Mutating a nanobody against NADPH-dependent 7-cyano-7-deazaguanine reductase

The target is NADPH-dependent 7-cyano-7-deazaguanine reductase from Actinomycetes bacterium.

Target sequence: MLETLENRFQGRDYLVELGAPEFTSICPLTDAPDFGELTIRYVPGEKLFELKSLRDYLTSFRERKILQEEVVNEVLERLVADGAPRFVEVEGEFAARGGMTTRVVASAGELPDSWISD

Starting nanobody, numbered sequentially rather than by an antibody scheme: QVQLQESGGGLVQPGGSLRLSCAASGSISSFRALGWYRQPPGKQREWVATIFRDGGIHYADSVKGRFAISRDNAKNTVYLQMNDLKPEDTAVYYCNAENLRTESWGQGTQVTVSS

The two are predicted to dock like this:
């Protein structure tokens, strides 16, 4: 469970960007570490994510056998469930394997209408 | 480019111990992970252990409880203490230093566990 704090500025649309530059999980095919970087962007609803709890949650993946695509989606679902943000995006960028890099992006919710250009 | 050189390999009897060293030509503090891999005869290279920049340590199941990885950033050296060695630990052991966009490998050191 992610810890949260009250958003005192619920009447204002603003973006929070959080980075986890030393993200790691275990490749289920090779049992070796998969190295990556996660970026989380969200527009708060009633809650803000408490950073120590979020860091501990992301670090727990170092013991998880999980695909890179699954990491991004699982983190997204956790953020939605625990923080109920109006919008959230999780982007993972993972180290090259065999000369190929992997970037996975998933999102949920709606951006504020004022940020959507015509 | 950081160059890595392993040492400390050799012939050892089952149940014995060896300490591998990996000397780097430059700073290892900038890498997000330092690790050991091994290639047994006739098999693909497999992961053994990793130490992260923040001090976290992770081992392959086959070596957990018997091997210990450590590092000395001041000496730019990574270590692998191998205890209770078994014939299946016979392999060429490689040191690795990794970031998202760069990695460095040593040339390897042979460990042979045999009567």
């Amino acid at each position: 469970m992610l810890e949260t704090l009250e958003n005192r500025f619920q009447g204002r649309d603003y973006l929070v960007e959080l980075g986890a530059p030393e993200f790691t999980s275990i490749c289920p095919l090779t049992d070796a570490p998969d190295f990556g970087e996660l970026t989380i962007r969200y527009v708060p609803g009633e809650k803000l994510f408490e950073l120590k709890s979020l860091r501990d949650y992301l670090t727990s993946f170092r013991e998880r056998k999980i695909l890179q695509e699954e990491v991004v989606n699982e983190v997204l679902e956790r953020l939605v469930a625990d923080g109920a943000p109006r919008f959230v995006e999780v982007e993972g960028e993972f180290a090259a394997r065999g000369g190929m890099t992997t970037r996975v992006v998933a999102s949920a919710g709606e951006l504020p209408d004022s940020w959507i250009s015509d | 480019q950081v160059q890595l050189q392993e040492s400390g390999g050799g012939l050892v009897q089952p149940g014995g111990s060896l300490r591998l060293s990996c000397a780097a030509s430059g700073s290892i503090s900038s890498f997000r992970a330092l690790g050991w891999y091994r290639q047994p005869p006739g098999k693909q290279r497999e992961w053994v252990a990793t130490i992260f920049r923040d001090g976290g340590i992770h081992y392959a199941d086959s070596v957990k409880g018997r091997f210990a990885i450590s590092r000395d950033n001041a000496k730019n050296t990574v270590y692998l203490q191998m205890n209770d060695l078994k014939p299946e630990d016979t392999a060429v052991y490689y040191c690795n230093a990794e970031n998202l966009r760069t990695e460095s490998w040593g040339q390897g050191t042979q460990v042979t566990v045999s009567s």

All structures here are computed, and every effect on binding is a judgment drawn from a predicted interface, not a measurement.

1. What happens when the binder's CDR2 takes T to M at position 50? Result: The variant comes out level with the starting design in the prediction. Threonine only grazes the target's P33, while the longer methionine rests against it. The binder's E98 also gains a salt bridge to target R97. These added contacts bring no clear benefit, so the starting sequence remains the working design.

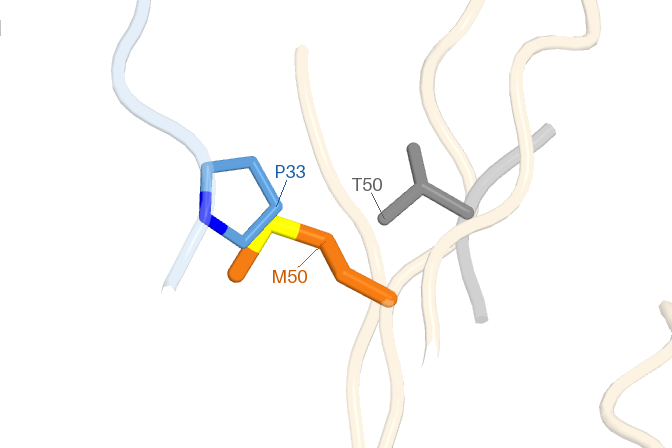
T to M at position 50 beside target P33, with the old side chain in gray, the new one in orange and target residues in blue. Here and below, any dashes link polar atoms that lie close in one sampled model; the text counts only contacts that most of the models share.

2. How does D to A at position 54, also in CDR2, fare? Result: The prediction puts it far behind the working design. The aspartate forms a salt bridge with target R62, although it also lies near the like-charged target E22. Alanine has no charge, and the variant cannot be placed reliably on the target. This suggests that the attraction to R62 matters more than any repulsion from E22.

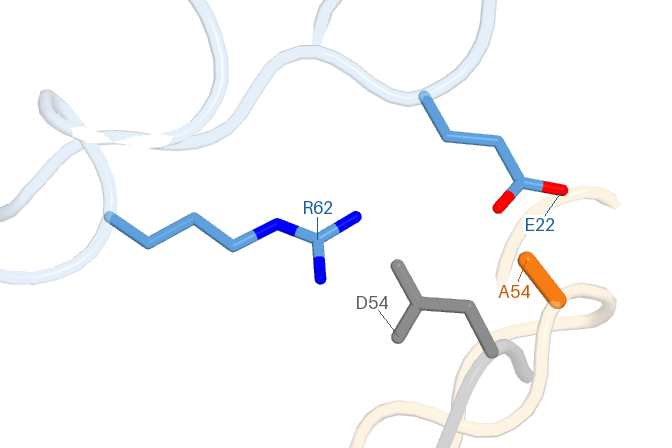
D to A at position 54, with target E22 and R62.

3. In CDR3, what is the effect of L to N at position 100? Result: This variant comes out far ahead in the prediction and becomes the working design. Leucine lies against target G36, F94 and A95, whereas the polar asparagine merely brushes target E37. Elsewhere, binder R32 gains a hydrogen bond to the backbone of target E22, binder D54 is no longer close to that glutamate, and binder F52 loses contact with target F35. The benefit may come from how the other loops settle once leucine is gone.

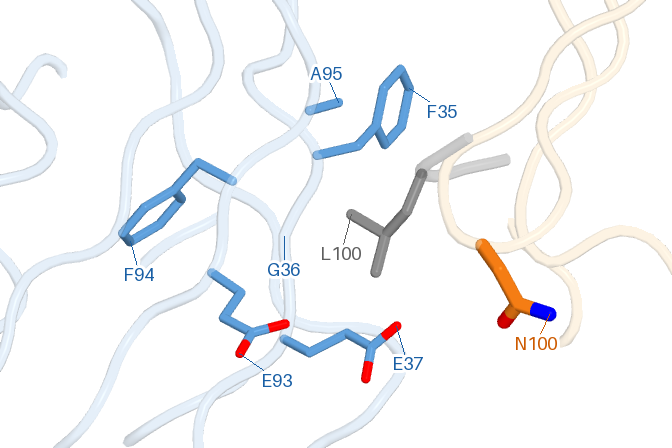
L to N at position 100, with target F35, G36, E37, E93, F94 and A95.

4. With N100 in place, what does D to Q at position 54 do? Result: It falls far behind in the prediction. Glutamine can form hydrogen bonds, but it lacks the charge for a salt bridge with target R62, and no dependable binding arrangement emerges. Polarity alone appears to be insufficient here.

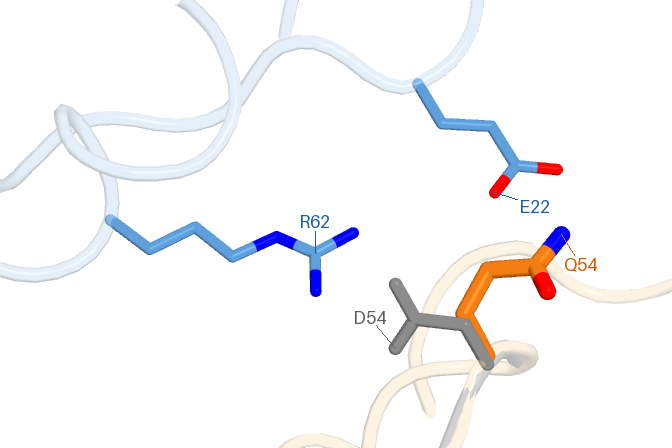
D to Q at position 54, with the variant laid onto the earlier design's pose beside target E22 and R62.

5. What follows from reversing a charge in CDR3, with E to R at position 98? Result: The variant and the working design come out about even in the prediction, and E98 stays. Both side chains lean on target F35. Each has a stretch of methylene groups that could meet an aromatic ring, which may be why the contact survives.

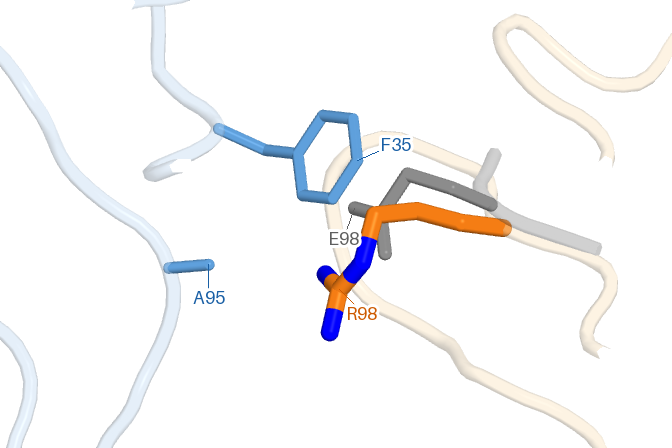
E to R at position 98, with target F35 and A95.

6. How does the binder respond to an aromatic ring in CDR2, through D to Y at position 54? Result: In the prediction, it lands far behind. Tyrosine is bulky and neutral, so it cannot replace the salt bridge to target R62, and the binder's placement is again uncertain. Small, polar and aromatic replacements have all trailed, pointing to the lost negative charge as the likely common cause.

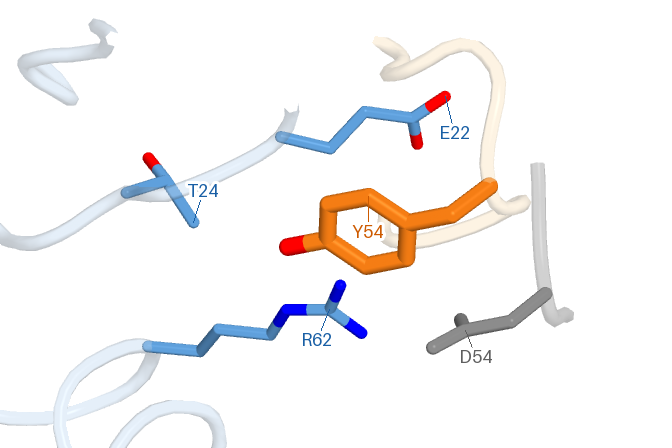
D to Y at position 54, with target E22, T24 and R62.

7. What does adding a hydroxyl in CDR2, by F to Y at position 52, change? Result: The variant comes out far behind in the prediction. Either ring sits against target T24 and R62, and binder H58 gains contact with target I26. However, binder R32 loses its hydrogen bonds to target T24 and the backbone of E22 and F23. The longer side chain may disturb the fit of the neighboring CDR1.

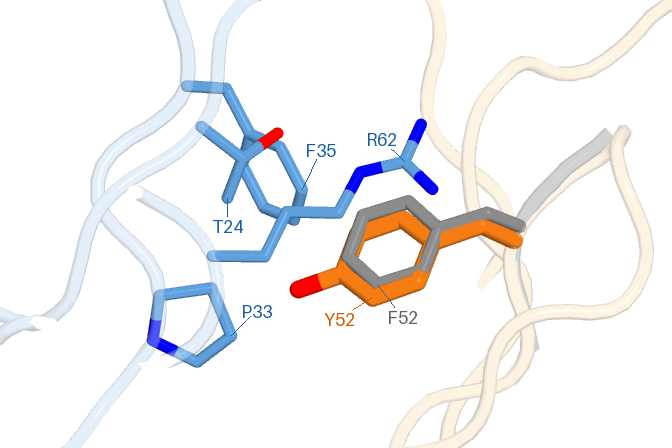
F to Y at position 52, with target T24, P33, F35 and R62.

8. And what of F to H at position 52? Result: Histidine comes out ahead in the prediction and joins the working design. Its smaller, more polar ring keeps the contacts with target T24 and R62, and plausibly suits these polar neighbors better. The other changes do not explain the gain: binder R32 loses a hydrogen bond to the backbone of target P21 and nears the like-charged target R62, while binder D54 again approaches target E22.

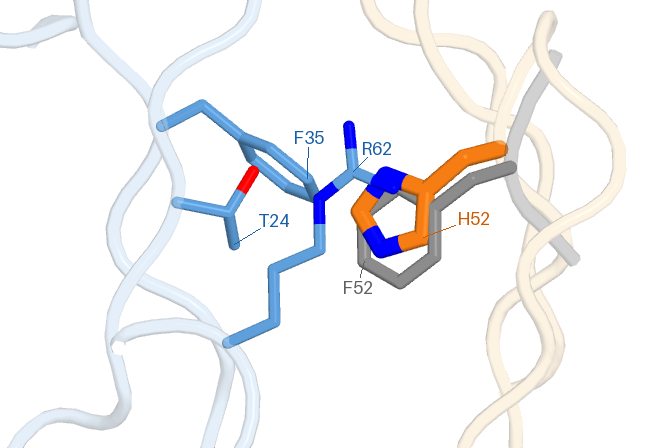
F to H at position 52, with target T24, F35 and R62.

9. Further along CDR2, how does H to L at position 58 compare? Result: The prediction places this variant ahead, making it the working design. Histidine only skims target R62 and E63, whereas leucine settles against R62, perhaps along the nonpolar part of its side chain. Binder T50 now meets target F35, and binder H52 gains a hydrogen bond to target T24. The loop as a whole seems to sit more snugly.

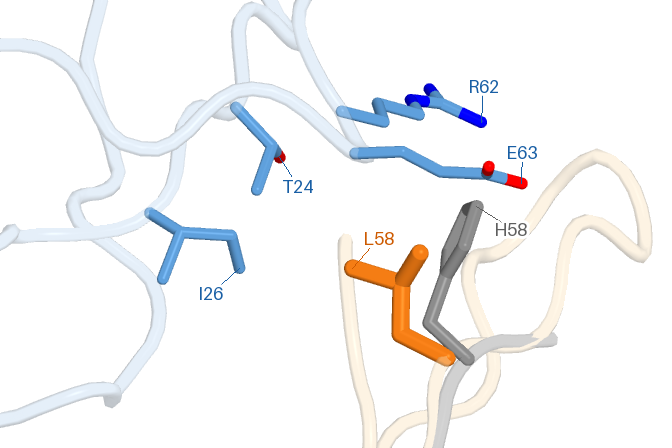
H to L at position 58, with target T24, I26, R62 and E63.

10. In CDR1, what comes of R to I at position 32? Result: It ends up far behind in the prediction. Arginine hydrogen-bonds to target T24 and to the backbone of target E22, F23 and G36, while also lying against E22 and F35. Isoleucine keeps that packing, but its side chain cannot form hydrogen bonds. Their loss apparently outweighs the relief of removing a positive charge near target R62.

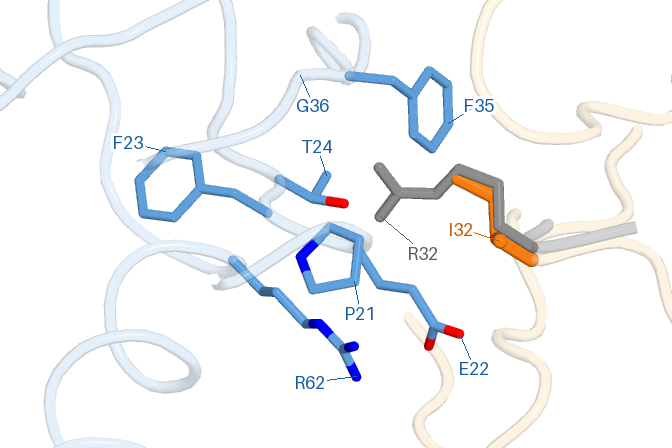
R to I at position 32, with target P21, E22, F23, T24, F35, G36 and R62.

11. Next door in CDR1, what does A to T at position 33 do? Result: The variant trails far behind the working design in the prediction. Both residues touch target F35. With threonine, binder R32 gains packing against target G36 but loses its hydrogen bonds to target T24 and the backbone of E22 and F23. The branched side chain may nudge the adjacent arginine out of position.

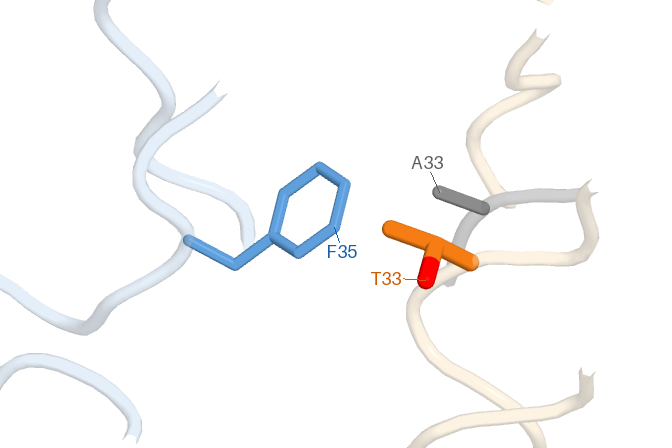
A to T at position 33, with target F35.

12. What happens when CDR2 gains a side chain through G to Y at position 56? Result: This mutation comes out far behind in the prediction. Glycine scarcely reaches target R62, while tyrosine lies against R62 and E63 and hydrogen-bonds to the latter. Binder L58 also reaches target E63. Yet binder R32 trades its hydrogen bonds with target E22, F23 and T24 for a bond to the P21 backbone and contact with G36. The local gains seem too small to pay for that rearrangement, and glycine's flexibility may matter too.

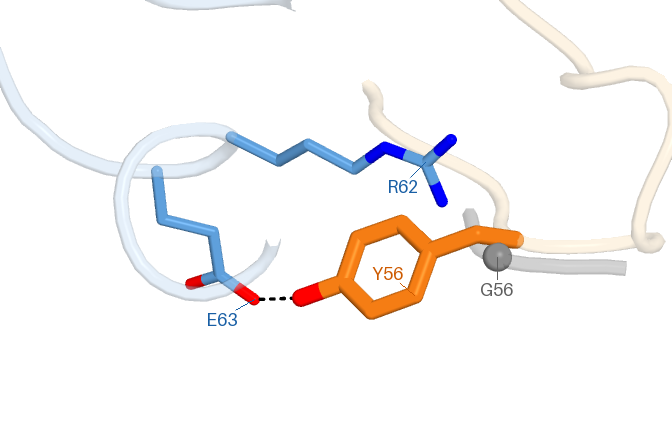
G to Y at position 56, with target R62 and E63.

13. How does a small polar residue fare in CDR2, with H to S at position 52? Result: Serine is far behind in the prediction. Histidine rests against target T24 and R62 and hydrogen-bonds to T24, but serine touches target F35 instead, and the binder shifts. Binder R32 lets go of target E22 and F23 and makes new contacts with F35 and G36, while binder L58 meets target P33. A ring at this position probably helps hold the binder's orientation.

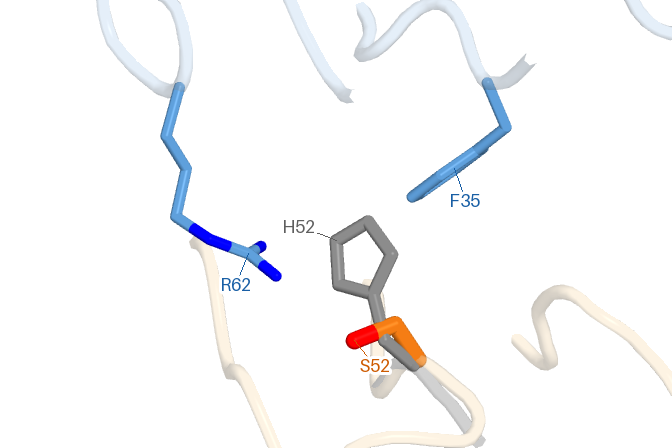
H to S at position 52, with the old binder laid onto the new pose beside target F35 and R62.

14. What is the effect of shortening a CDR3 side chain, with E to D at position 98? Result: The variant comes out behind in the prediction. Aspartate keeps both the charge and the contact with target F35, but binder R32 loses its hydrogen bonds to target T24 and the backbone of E22 and F23. Reaching F35 with a shorter side chain may require an adjustment that is felt in CDR1.

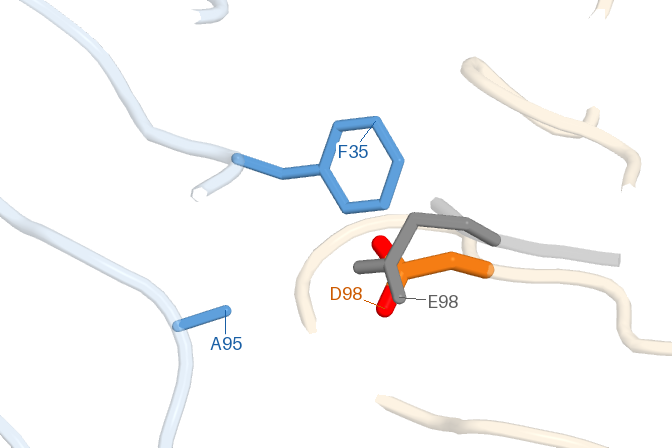
E to D at position 98, with target F35 and A95.

15. At the same site, how does E to K at position 98 compare? Result: The prediction leaves it far behind. Lysine still lies against target F35, and binder R32 is no longer near the like-charged target R62, so the contacts do not explain the outcome. Positive charge alone is a doubtful cause, since arginine comes out level in variant 5, albeit in an earlier working design.

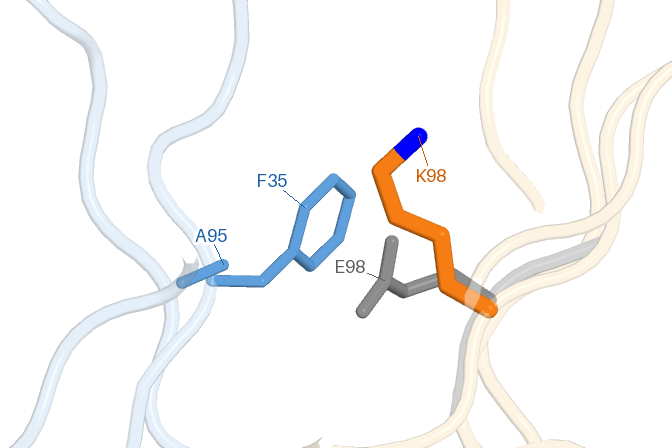
E to K at position 98, with target F35 and A95.

16. What does a large ring do in CDR1, with A to W at position 33? Result: It comes out behind in the prediction. Where alanine touches only target F35, tryptophan also reaches E22 and G36 and hydrogen-bonds to T24. Binder R32 loses its hydrogen bonds to target E22, F23 and T24, turning to P21 and a salt bridge with E37. Tryptophan seems to displace the arginine, and its new contacts may explain why the setback is milder than with threonine.

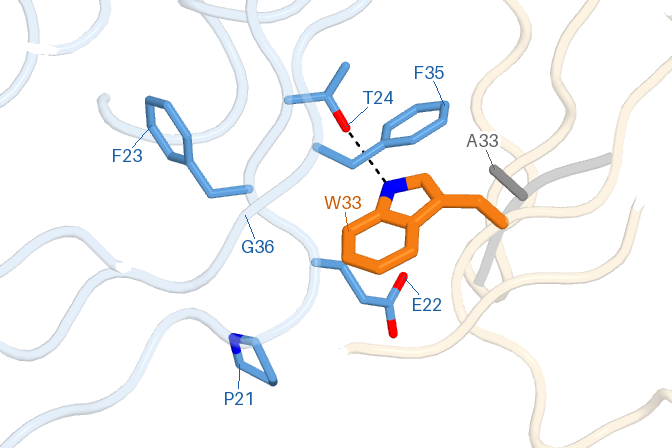
A to W at position 33, with target P21, E22, F23, T24, F35 and G36.

The best design overall is variant 9, which combines F to H at position 52, H to L at position 58 and L to N at position 100. It comes out far ahead of the starting design in the prediction, and its interface is modelled with confidence.

Final sequence: QVQLQESGGGLVQPGGSLRLSCAASGSISSFRALGWYRQPPGKQREWVATIHRDGGILYADSVKGRFAISRDNAKNTVYLQMNDLKPEDTAVYYCNAENNRTESWGQGTQVTVSS

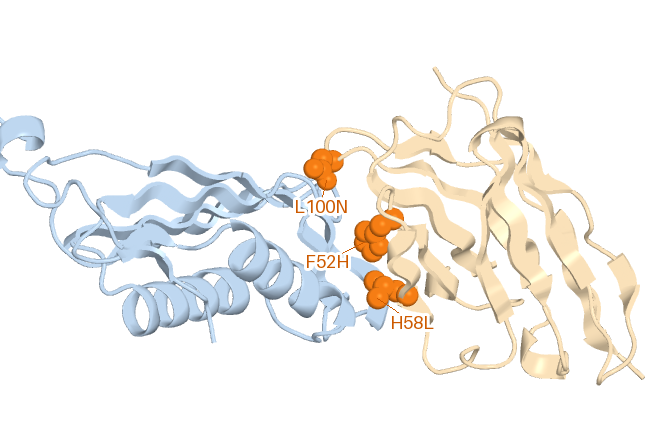
The whole final complex, with the target in pale blue, the binder in pale orange and the side chains that differ from the start as orange spheres.

Against this target, the predictions favor a binder anchored by arginine at position 32, hydrogen-bonded to target T24 and the backbone of E22, F23 and G36, and by aspartate at position 54, paired with target R62. They prefer histidine's compact polar ring at position 52 and leucine at position 58, both against R62. At position 100 they favor asparagine over leucine, and in the final model it touches target G36 and hydrogen-bonds to the P21 backbone.

Around target F35, the predictions support a small alanine at binder position 33 and glutamate at position 98, where arginine is also tolerated in an earlier design. Binder T50 touches F35 too, R53 forms a salt bridge with target E22, and framework W47 rests on target A32 and P33, though no variant tests R53 or W47.

The predictions disfavor neutral residues at position 54, isoleucine at 32, tyrosine or serine at 52, aspartate or lysine at 98, and added bulk at 33 or 56. Extra contacts are no guarantee of better predicted binding, especially when they cost the binder's R32 its hydrogen bonds to target E22, F23 and T24.